# Nanobody design against a Methylobacterium DUF6894 protein

The target is a DUF6894 family protein from an unclassified Methylobacterium, possibly one domain of it.

Target sequence: MRYFFDVHAGSLSDWDDVGIFVKDLDDAVSHATYMLAVVLGDIDRLGGDRHAVIMIRDSSGIPIATVKGHGREEPRVIFSLRR

Starting nanobody, numbered sequentially along the chain: QVQLVESGGGLVQAGGSLRLSCAASGFTSNSYVAYWYRQAPGKEREWVAAIGGSNGYTRYADSVKGRFTISRDNAKNTVYLQMNSLKPEDTAVYYCNVLDLSSDDDQNFYWGQGTQVTVSA

All structures and binding effects here are model predictions, and experiments could show otherwise.

## CDR3 and CDR2

Q: What do D104→S and F109→R do in the starting nanobody's CDR3?

A: Predicted affinity decreases sharply, so the starting design stays the incumbent, the best so far and the base for the next variant. D104 makes a backbone hydrogen bond to target R76, and F109 lies against target M55, P63, A65, T66 and S80. The variant has no reliable pose, though arginine plausibly suits that largely nonpolar patch poorly.

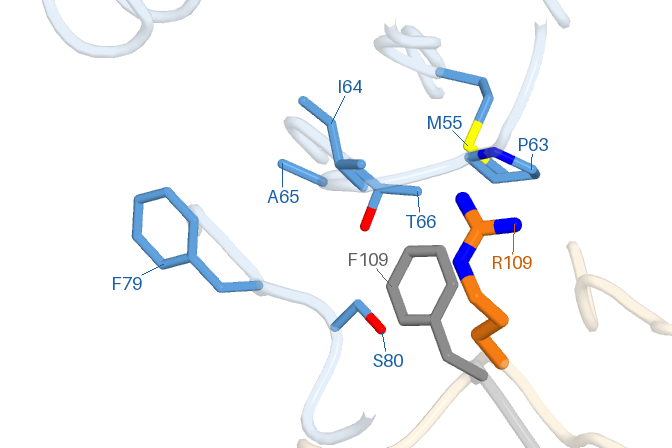
F109→R on the earlier design's pose, near target M55, P63 and S80, with the old side chain gray, the new one orange and target residues blue. Only one of the repeated predictions is pictured each time, with dashes for its possible hydrogen bonds; the text follows the consensus of the predictions, so the two can differ.

Q: How do G52→A in CDR2 and D106→E in CDR3 fare?

A: The pair decreases predicted affinity. Residue 52 still only grazes target S13, and glutamate keeps the salt bridge to target R76, so the contacts leave the loss unexplained.

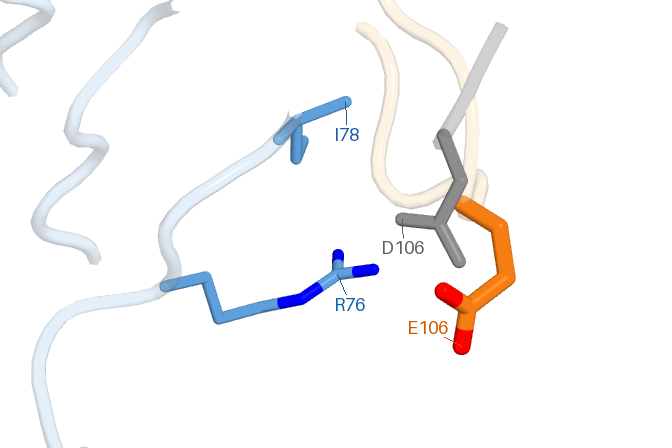
D106→E beside target R76 and I78.

Q: What about N55→L in CDR2 with D106→F?

A: Predicted affinity decreases. L55 settles against target S11, and neighboring CDR2 residues gain contacts. But F106 only brushes target R76 and I78, and losing the salt bridge may outweigh those gains.

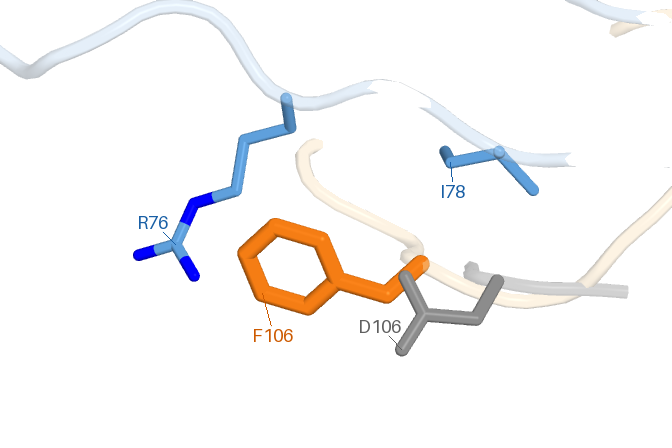
D106→F beside target R76 and I78.

Q: What follows from R59→K in CDR2 and F109→N?

A: Predicted affinity increases greatly, making this variant the incumbent. K59 keeps the contact with target W15 and the salt bridge to target D17, and now also packs against D17. N109 trades broad aromatic packing for a hydrogen bond to target S80. Binder Y57 and W111 gain contacts with target L12 and R83, respectively. Either mutation could be responsible.

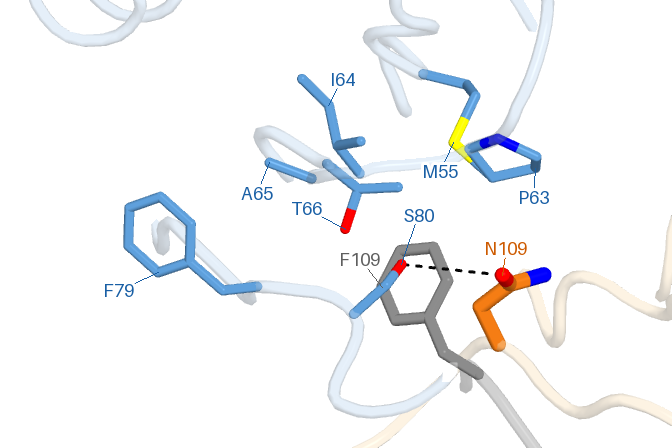
F109→N near target M55, P63, T66 and S80.

Q: How does CDR3 take N97→M and D105→Q?

A: There is a decrease in predicted affinity. M97 packs better against target P63, but Q105 loses the backbone hydrogen bond to target R76, and binder W111 leaves target R83. Removing an acid near target R76 and K68 may contribute.

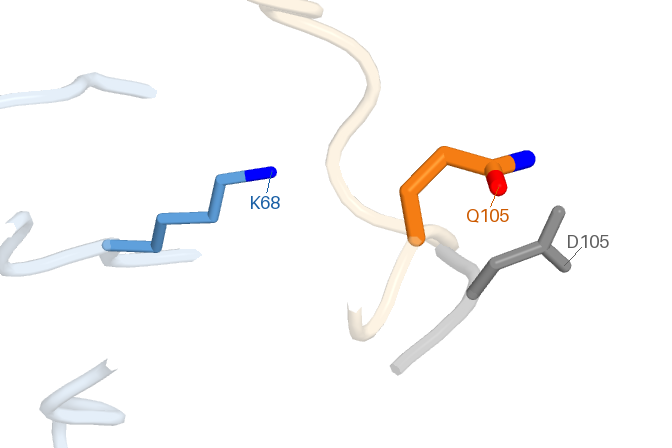
D105→Q near target K68, with the old binder laid onto the new pose.

## The three loops across the target's strands

Q: What happens with V33→I in CDR1 and D104→S?

A: Predicted affinity decreases. Isoleucine touches target H8 and W15 just as valine does. S104 keeps the backbone bond to target R76 but cannot form the incumbent's salt bridge there, a possible cost. Binder Y57 also loses target L12.

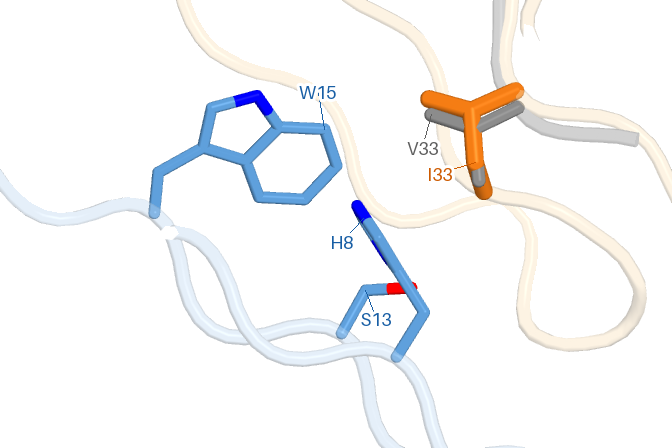
V33→I near target H8, S13 and W15.

Q: And Y57→P in CDR2 with D100→S in CDR3?

A: Predicted affinity is essentially unchanged, and the incumbent stays. P57 keeps target W15 but exchanges target S11 and L12 for S13. Binder S100 and S102 gain backbone bonds to target K68, while S103 and D104 lose theirs to target K68 and R76. The changes may roughly cancel.

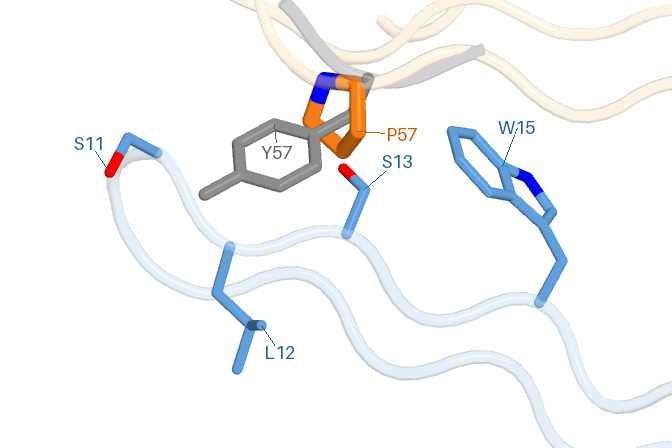
Y57→P near target S11, L12, S13 and W15.

Q: What comes of G52→L with L99→D in CDR3?

A: Predicted affinity decreases steeply. In the incumbent, L99 rests on target M55 and T66, and G52 skims target S13 and W15. No dependable pose emerges for the variant. Burying a charge at 99 or crowding position 52 could each explain this.

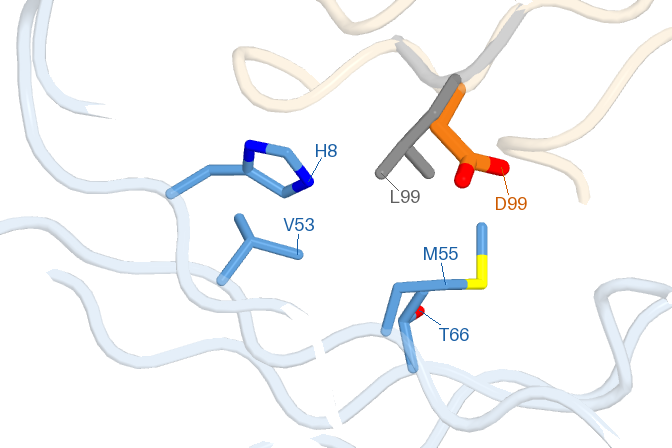
L99→D on the earlier design's pose, near target M55 and T66.

Q: How does V33→I do alongside K59→R?

A: This variant decreases predicted affinity. I33 again adds no contacts, and binder Y57 again loses target L12. R59 stays on target W15 but gives up the salt bridge to target D17, suggesting that the same charge need not give the same fit.

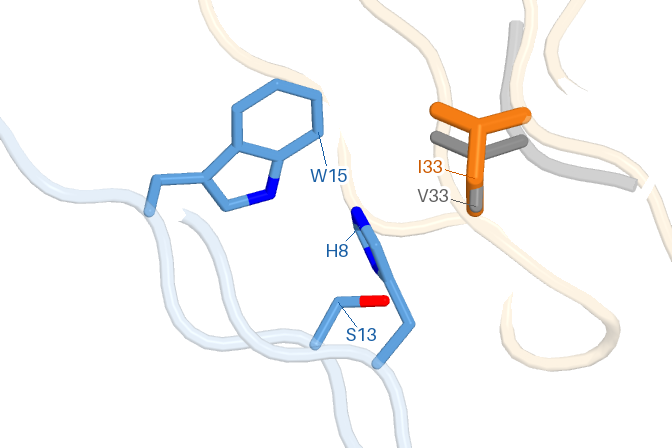
V33→I near target H8, S13 and W15.

Q: What about T58→P in CDR2 and S103→N in CDR3?

A: Predicted affinity decreases. N103 preserves the backbone bond to target K68. P58 loses a faint contact with target W15, and neighboring Y57 comes away from target L12 and W15, perhaps because proline constrains the backbone.

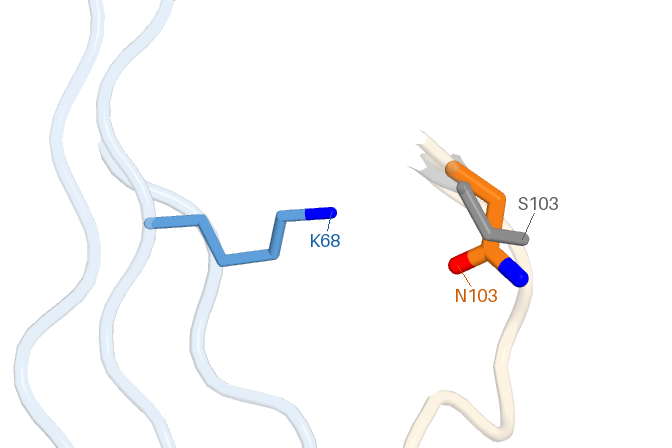
S103→N beside target K68.

Q: What does S102→R do alone in CDR3?

A: Predicted affinity increases, and the mutation joins the incumbent. Serine only grazes target K68, whereas arginine reaches a salt bridge with target D49 and lies against target H51. Its length and charge apparently outweigh binder Y57 losing target L12.

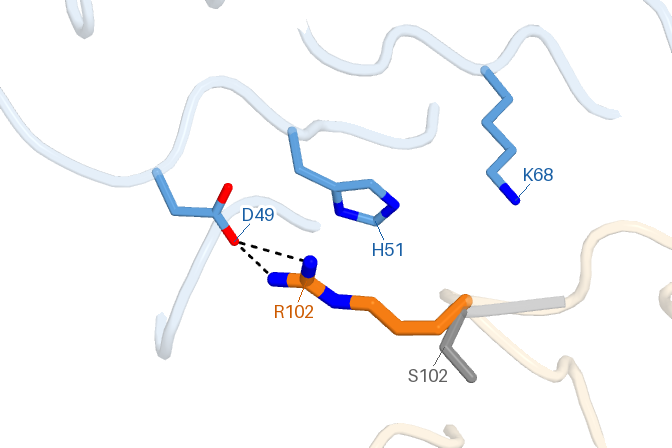
S102→R near target D49, H51 and K68.

Q: And N108→V alone, also in CDR3?

A: The result is a large decrease in predicted affinity. Asparagine hydrogen-bonds to target T66 and packs against target I78. Valine touches both but has no polar group for that bond, which is probably important. Binder N109 and W111 also lose packing on target S80 and R83.

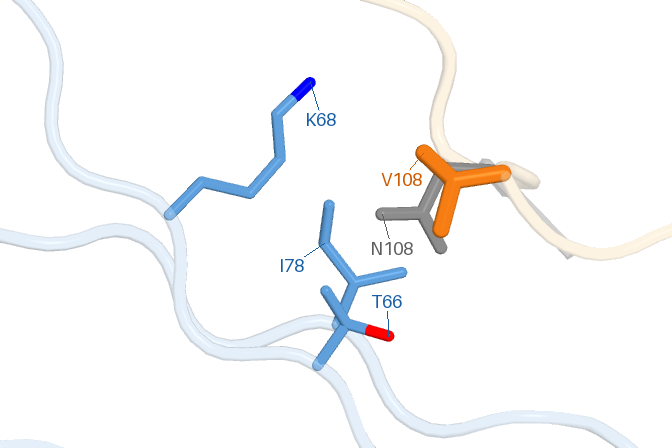
N108→V near target T66, K68 and I78.

## CDR1, CDR2 and their CDR3 partners

Q: How do Y35→M in CDR1 and G53→Q in CDR2 fare?

A: Predicted affinity increases, and both are carried forward. M35 has only light contact with target W15 and P63, where tyrosine packs against W15. Q53 reaches the backbone of target G10 with a hydrogen bond that glycine lacks, while binder Y57 shifts from target W15 to L12. The new bond is a plausible benefit, but neither mutation is tested alone.

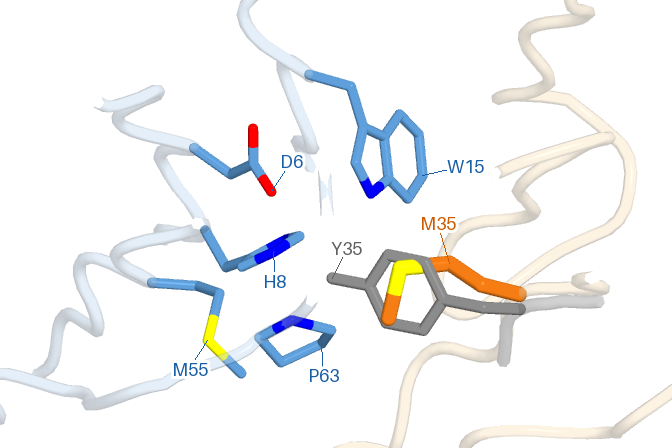
Y35→M near target W15, M55 and P63.

Q: What do G52→S and S103→D bring?

A: They decrease predicted affinity. S52 still skims target S13 and W15, and D103 keeps the backbone bond to target K68 without gaining a salt bridge. Binder N109 loses its hydrogen bond to target S80, for no obvious reason.

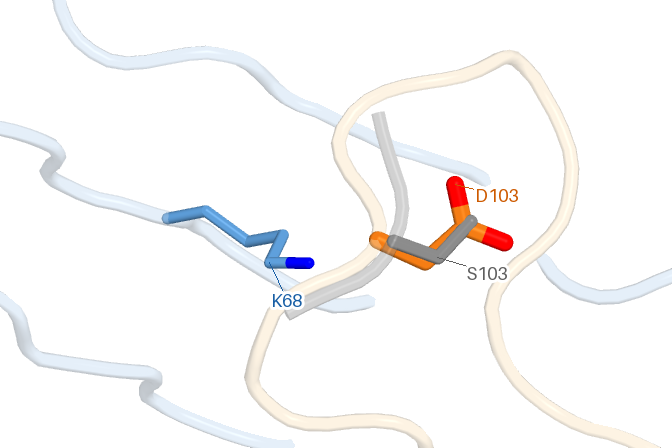
S103→D beside target K68.

Q: What happens with Y57→F alone?

A: Predicted affinity holds about level, and the incumbent stays. Both rings lie against target S11 and L12, so the hydroxyl appears dispensable.

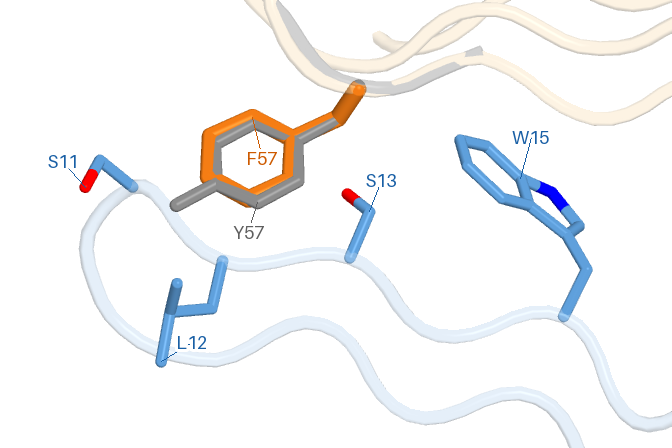
Y57→F near target S11 and L12.

Q: And with Y57→D?

A: Predicted affinity hardly moves, so Y57 remains. Aspartate replaces the ring's packing with a hydrogen bond to the backbone of target S13. This position seems to accept quite different chemistries.

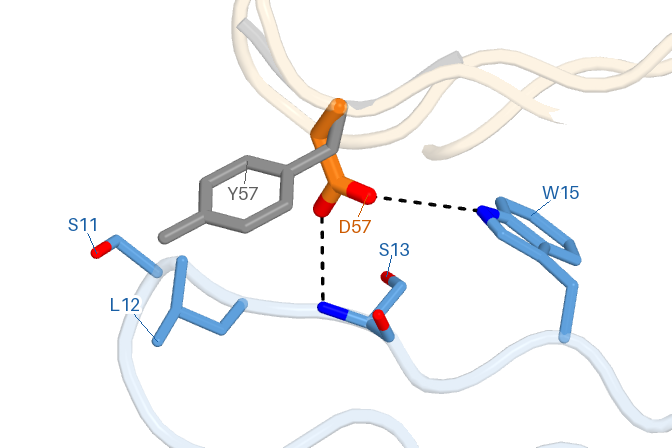
Y57→D near target S11, L12 and S13.

Q: What follows from R102→S with N109→R?

A: Predicted affinity decreases greatly. S102 loses target H51, undoing an earlier gain. R109 spreads over target P63, A65 and S80 and bonds to the backbone of target I64, but loses the hydrogen bond to S80. Binder Q107 also leaves target L81. Both mutations may contribute.

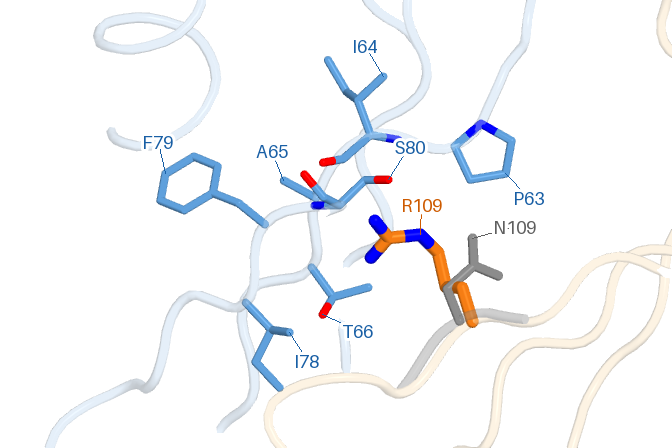
N109→R near target P63, I64, A65 and S80.

Q: How do K59→R and N97→D fare?

A: Predicted affinity decreases by a wide margin. R59 keeps the salt bridge to target D17 but lacks lysine's hydrogen bond to the backbone of target W15. D97 sits by nonpolar target P63 without a charged partner, which may be costly. Framework Y37 and W111 also lose packing on target G61 and I62.

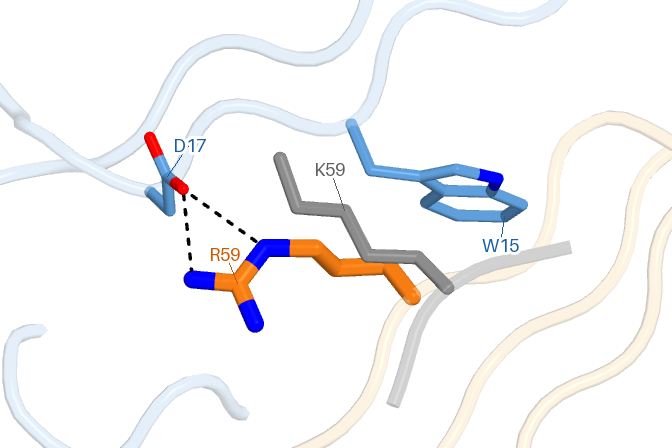
K59→R beside target W15 and D17.

## What this target wants from a binder

The best design carries Y35→M, G53→Q, R59→K, S102→R and F109→N. Its predicted affinity is far above the start's, and its interface is modelled with confidence.

Final sequence: QVQLVESGGGLVQAGGSLRLSCAASGFTSNSYVAMWYRQAPGKEREWVAAIGQSNGYTKYADSVKGRFTISRDNAKNTVYLQMNSLKPEDTAVYYCNVLDLRSDDDQNNYWGQGTQVTVSA

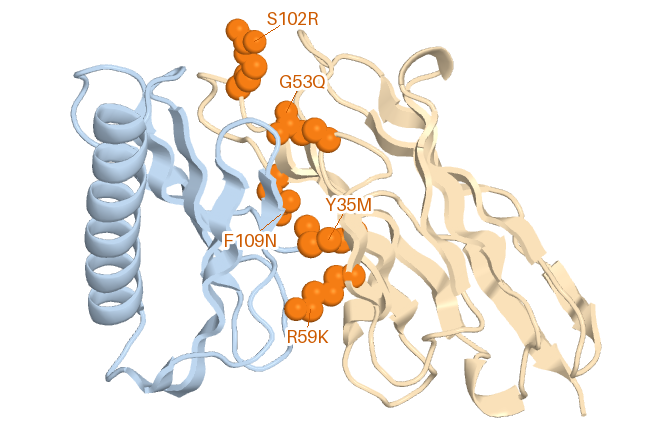
The final complex, with the target pale blue, the binder pale orange and side chains that differ from the start as orange spheres.

The predictions favor a CDR3 that mixes nonpolar packing with well-placed polar groups. Binder L99 covers target M55 and T66, and L101 covers target H8 and V53. The clearest single-mutation evidence supports arginine at 102, by target H51, and asparagine at 108, bonded to target T66. N109 bonds to target S80, residues 103 to 105 make backbone bonds to target K68 and R76, and designs fare better with aspartates retained at 104 to 106.

In CDR2, the predictions favor lysine at 59 against target W15 and D17 and, less certainly, glutamine at 53 toward target G10, paired with M35. Position 57 is tolerant. Framework Y37 and W111 cover target I62 and P63, though neither is varied.

The models disfavor valine at 108. On the weaker evidence of paired mutations, they also discourage arginine at 59 or 109, aspartate at 97 or 99, isoleucine at 33, and enlarging G52.